# Side-chain replacements in a nanobody against RsbW

The starting design is a 119-residue nanobody (VHH), modelled against a stretch of β-strand surface on the serine-protein kinase RsbW from Verrucomicrobiota.

Target sequence: MKKQTVEFSSHTANLALMRNCVRKFLNSYPFSERERLLMVLGVDEACTNVIRYAYRLRDDQFISLHLEGLRKCVRLRVRDYGEQVLPNQMKGRSHDMIKPGGLGLFLIRNAFDEVDYVHKRRGTELVLTKNLGS

Starting nanobody: QVKLQESGGGLVQPGGSLRLSCASSVPISKLLRVGWYRQAPGKQRELVAGIFSVGDAQYADSVKGRFTISRDDAKNTVFLQMNSLTTEDTAVYYCNARKSEDGEVEPYWGQGTQVTVSS

Numbering runs sequentially along each chain, without an antibody scheme. In CDR1, L32 rests on the target's T5 and E7, and R33 lies against its F62. In CDR2, F52 covers target residues E7, F8, S9 and F62, while V54 meets V6 and F8.

From CDR3, R98 packs against the target's E7 and F62 and forms a salt bridge with E7. The nanobody's S100 touches and hydrogen-bonds to target T5, and its G103 backbone hydrogen-bonds to target R77.

All structures and outcomes here are computed predictions, not measurements. Each variant is built from, and compared with, the best design so far, called the incumbent.

## F52V, G55N and R98F

Replacing F52, G55 and R98 with valine, asparagine and phenylalanine ranks far lower than the starting design. No reliable binding arrangement emerges, so there are no new contacts to read. Valine shrinks a broad aromatic contact, asparagine adds bulk near the target's L17, and phenylalanine cannot form a salt bridge with its E7. Any of these could contribute.

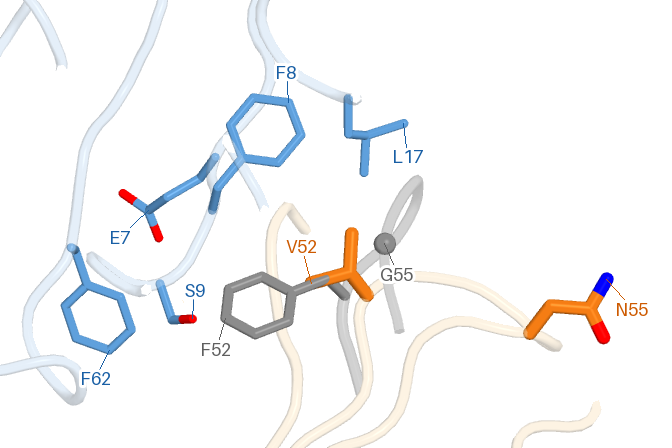
F52V and G55N laid onto the earlier pose, with old side chains gray, new ones orange and target residues E7, F8, S9, L17 and F62 blue. These views use one predicted model apiece and draw its polar contacts as dashes; a bond that most other predictions lack is treated as absent in the text.

## R98V

On its own, R98V is predicted to destabilize the complex severely, and the nanobody has no dependable placement. Arginine offers a long chain to lie against the target's E7 and F62, plus a positive tip to pair with the glutamate. Valine probably fails because it has neither the reach nor the charge.

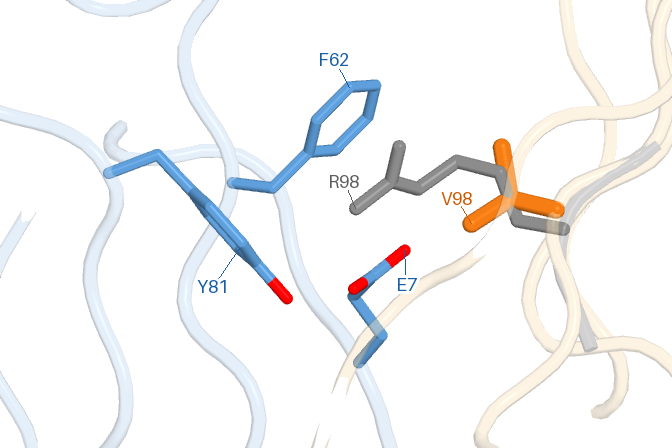
R98V laid onto the earlier pose, near target E7, F62 and Y81.

## R33L, R98H and V105I

Together, R33L, R98H and V105I are expected to hurt badly. Again the model cannot place the nanobody with confidence. Previously, R33 lay on the target's F62, and V105 only brushed its E7, S64, H66 and Y81. Histidine is shorter than arginine and mostly neutral, so losing the R98 salt bridge is a plausible cause, though the replacements cannot be separated.

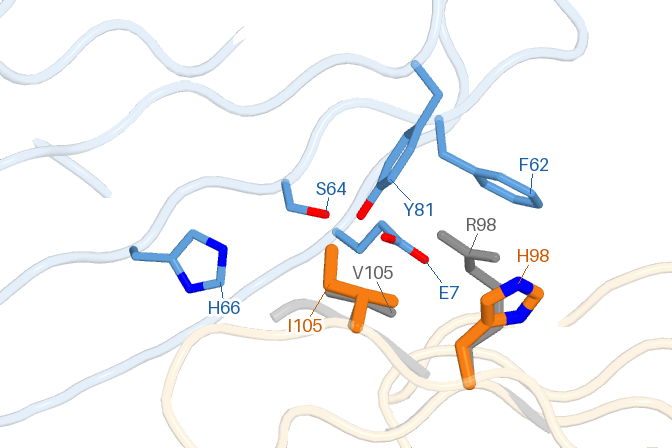
V105I and R98H laid onto the earlier pose, near target E7, F62, S64, H66 and Y81.

## R33H, F52N and D56I

The variant with R33H, F52N and D56I ranks higher and becomes the incumbent. In CDR1, H33 keeps the contact with target F62. In CDR2, N52 trades broad aromatic packing for a hydrogen bond to the backbone of target E7. Position 56, where aspartate had no steady partner, now puts isoleucine against the target's F8 and L17.

An amide suits exposed strand backbone, and isoleucine suits a nonpolar patch, but no single replacement can take the credit. The gain comes even though the nanobody's S100 loses both its hydrogen bond and its packing with target T5.

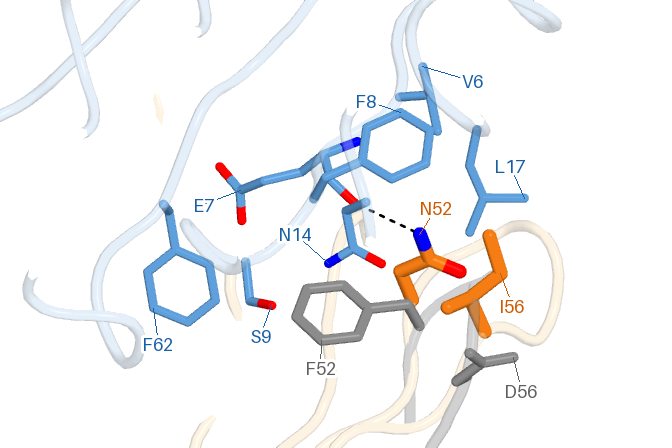
F52N and D56I beside target V6, E7, F8, S9, N14, L17 and F62.

## E104G

E104G ranks far below the incumbent. In the incumbent, this CDR3 glutamate forms salt bridges with the target's R79 and K120, whereas glycine makes no lasting contact. Losing the acid beside these basic residues is the likely cost, and glycine may also loosen the loop.

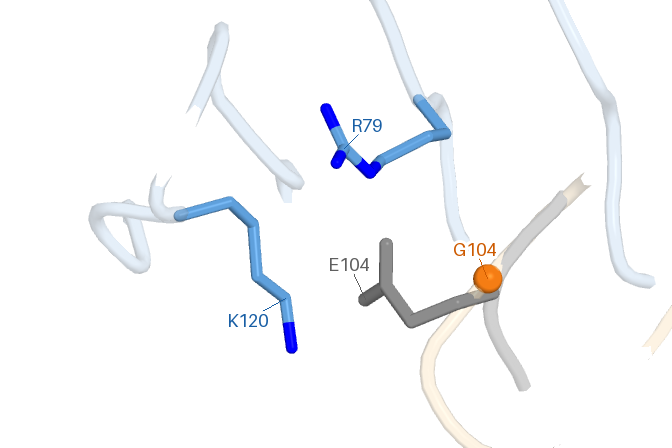
E104G beside target R79 and K120.

## S53A

Changing S53 to alanine is expected to hurt. This CDR2 serine only grazes the target's T5 and V6, and alanine has no steady contact. So faint an interaction hardly explains the result, though the hydroxyl might help shape the loop.

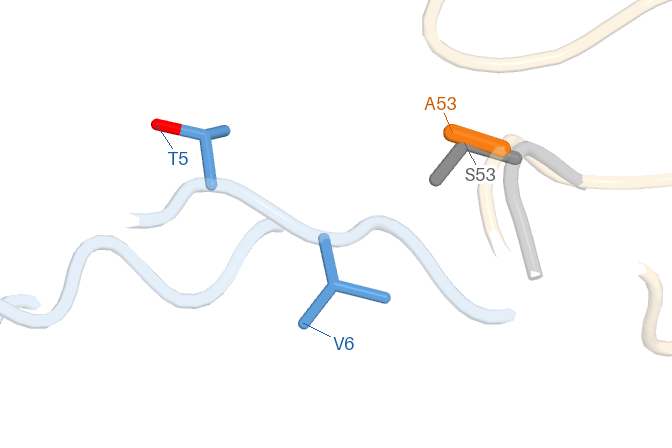
S53A beside target T5 and V6.

## S100L

S100L is predicted to stabilize the complex and is carried forward. The serine no longer had a stable partner, and leucine restores packing against target T5, presumably because it reaches farther and can cover the threonine's methyl group. The nanobody's framework residue L47 also comes to rest on target D60, suggesting a small adjustment across the interface.

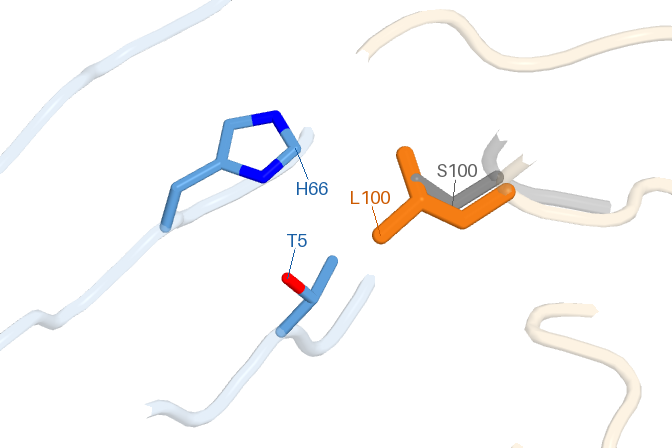
S100L beside target T5 and H66.

## L100I

Swapping L100 for its isomer isoleucine ranks much lower. It still packs against target T5, but the nanobody's L47 loses target D60. Isoleucine branches right next to the backbone, which may alter how CDR3 sits, although the contacts alone do not account for so large a drop.

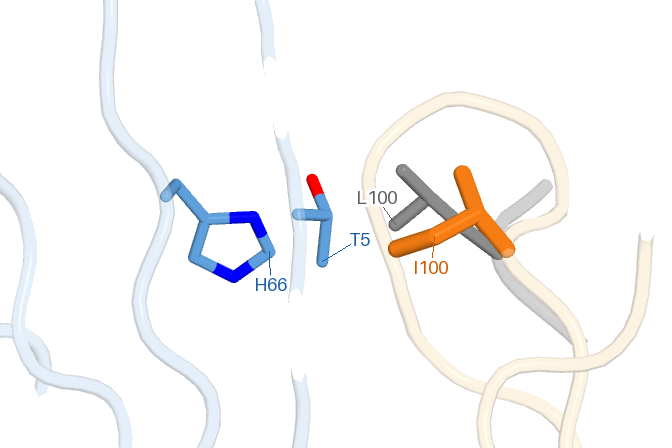
L100I beside target T5 and H66.

## L32Y

With L32Y, the complex is predicted to be strongly destabilized. Tyrosine meets the target's T5 and E7 just as leucine did, and the losses appear in CDR3. There, L100 leaves target T5 and E104 loses its salt bridge to target K120. The larger CDR1 side chain may be crowding the neighboring loop out of position.

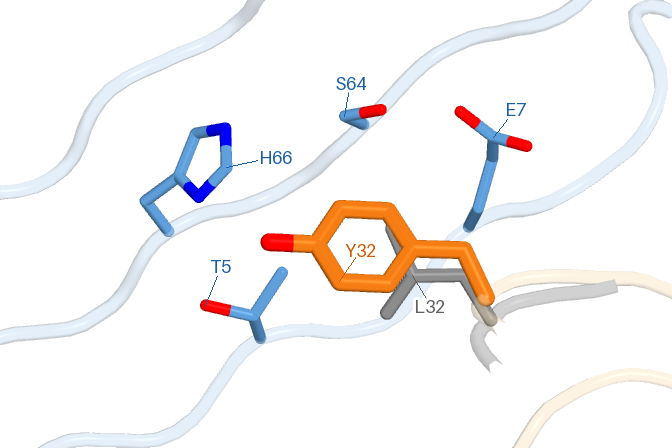
L32Y beside target T5, E7, S64 and H66.

## L100V

The L100V variant ranks lower than the incumbent. Valine makes only glancing contact with target T5, and the nanobody's L47 again comes away from target D60. Since the drop is milder than with isoleucine, reach cannot be the whole explanation. Both residues are β-branched, which may suit this loop position less well than leucine's shape.

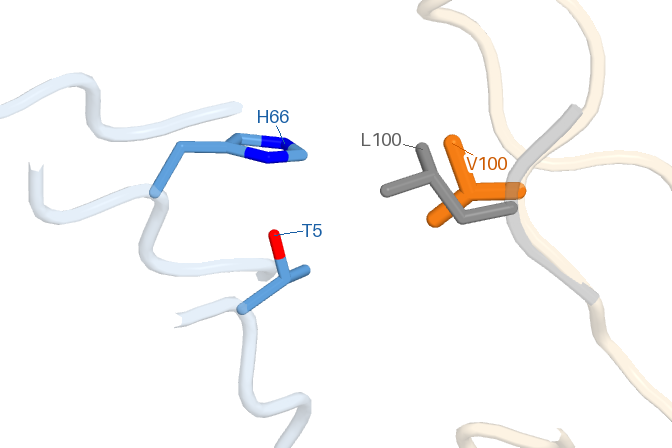
L100V beside target T5 and H66.

## R98V with H33, N52, I56 and L100

In this background, R98V is again expected to hurt severely. The arginine's packing on target E7 and F62 and its salt bridge give way to a complex with no trustworthy pose. The contacts gained since the start evidently cannot compensate.

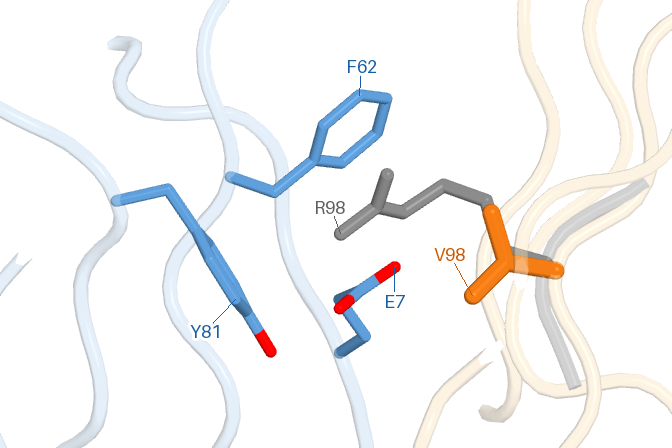
R98V laid onto the incumbent's pose, near target E7, F62 and Y81.

## I56M

Methionine in place of I56 is predicted to destabilize the complex. It keeps the contact with target L17 but loses target F8. The compact, rigid isoleucine may fit this patch better than a flexible chain does.

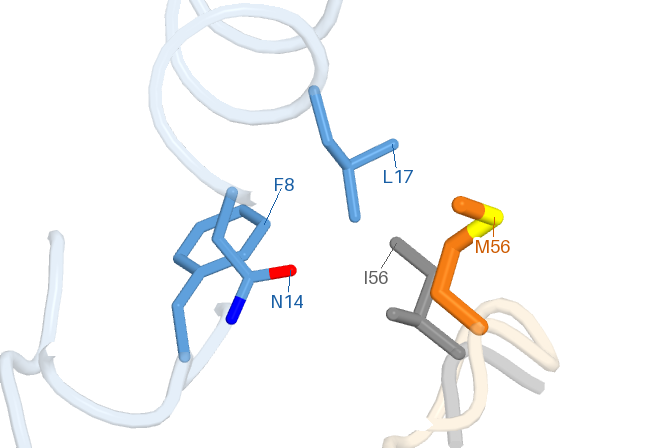
I56M beside target F8, N14 and L17.

## Q58N

Q58N is expected to help, and this variant takes over as the incumbent. The CDR2 glutamine hydrogen-bonded to the target's S9 and the backbone of its D59. Asparagine keeps the S9 bond, exchanges D59 for target N14, and packs against target S9 and H11. The shorter amide seems to fit this polar corner more snugly.

Meanwhile, the nanobody's I56 loses target F8, so that contact is not required for a good ranking.

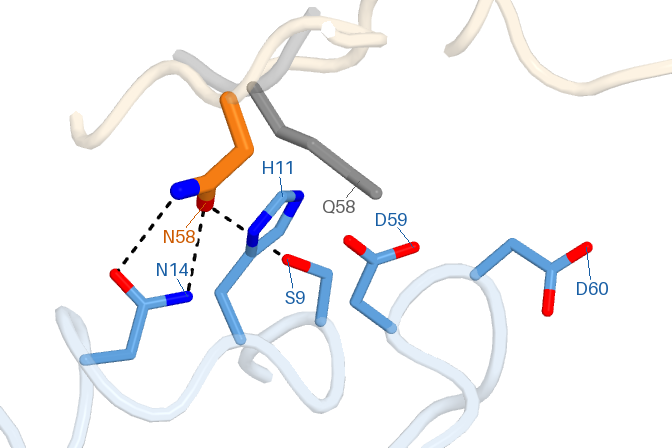
Q58N beside target S9, H11, N14, D59 and D60.

## R98V with N58 also present

Added to the new incumbent, R98V ranks far lower. The nanobody adopts a different pose, in which V98 skims the target's L37, L38 and L41, away from E7 and F62. This supports the inference that arginine anchors the nanobody at the strand site.

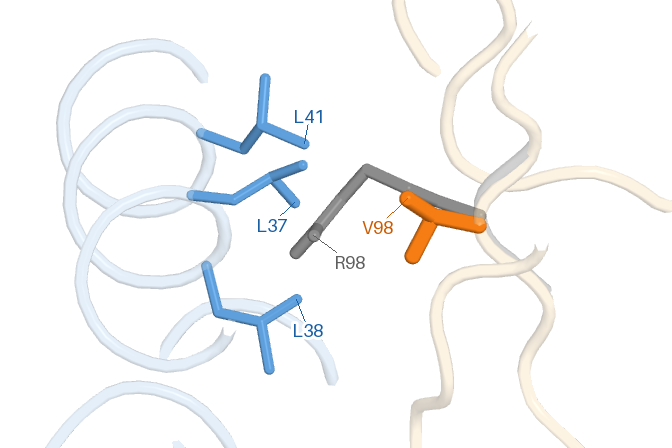
R98V with the old nanobody laid onto the new pose, near target L37, L38 and L41.

## R98I, L100T and V105Y

Combining R98I, L100T and V105Y is predicted to destabilize the complex heavily. No convincing pose remains. These CDR3 positions had supplied the contacts of R98 with target E7 and F62, L100 with target T5, and V105 with target Y81. Removing the arginine could be enough, but the β-branched threonine and bulky tyrosine may add to the damage.

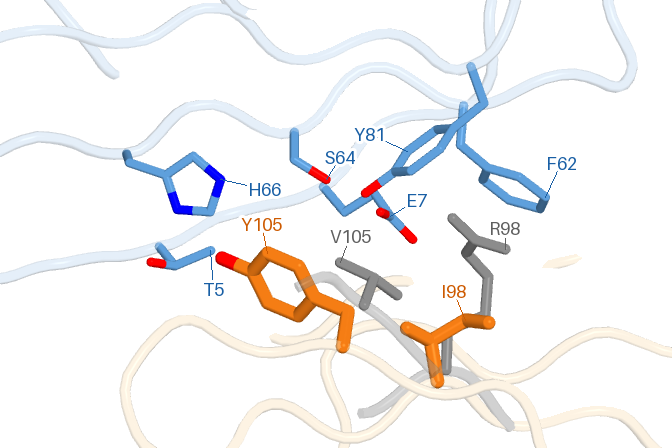
V105Y and R98I laid onto the earlier pose, near target T5, E7, F62, S64, H66 and Y81.

## E104Y

E104Y ranks far beneath the incumbent. The salt bridges to target R79 and K120 disappear, and tyrosine finds no steady partner. With both a tiny and a large neutral residue faring poorly here, negative charge is probably what matters.

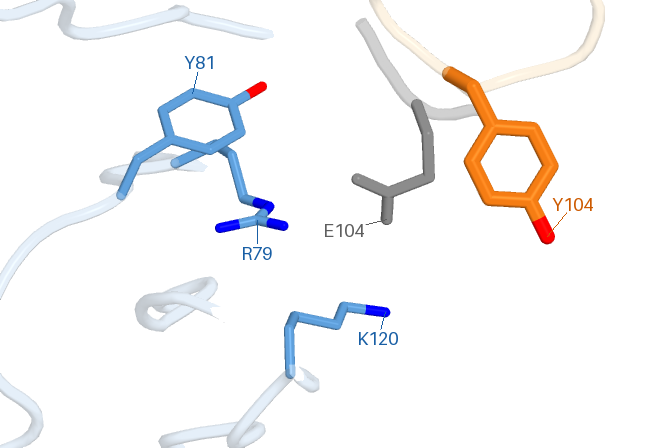
E104Y beside target R79, Y81 and K120.

## What the predictions favor against RsbW

The best design carries R33H, F52N, D56I, Q58N and S100L. It ranks far higher than the start, and its interface is predicted with confidence.

Final nanobody: QVKLQESGGGLVQPGGSLRLSCASSVPISKLLHVGWYRQAPGKQRELVAGINSVGIANYADSVKGRFTISRDDAKNTVFLQMNSLTTEDTAVYYCNARKLEDGEVEPYWGQGTQVTVSS

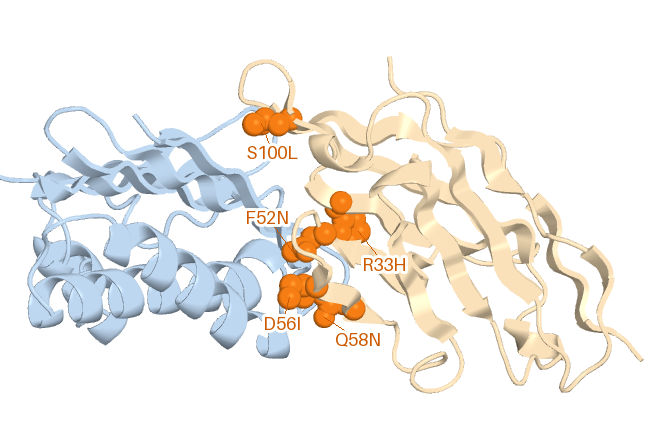
The whole final complex, with the target pale blue, the nanobody pale orange and side chains that differ from the start as orange spheres.

The predictions favor a pair of opposite charges in CDR3: arginine at 98 for the target's E7 and F62, and glutamate at 104 for its R79 and K120. Around them, they favor leucines at nanobody positions 32 and 100 against target T5. The best design also keeps H33 on target F62, V105 on target Y81 and framework L47 on target D60.

In CDR2, asparagine is preferred at 58, facing target S9, H11 and N14, along with serine at 53 and isoleucine at 56 against target L17. The nanobody's V54 covers target V6, and its N52 bonds to the target's E7 backbone, though N52 and H33 are supported only as part of a combination.

The nanobody changes to avoid are loss of the charge at 98 or 104, tyrosine at 32, β-branched residues at 100, methionine at 56 and alanine at 53.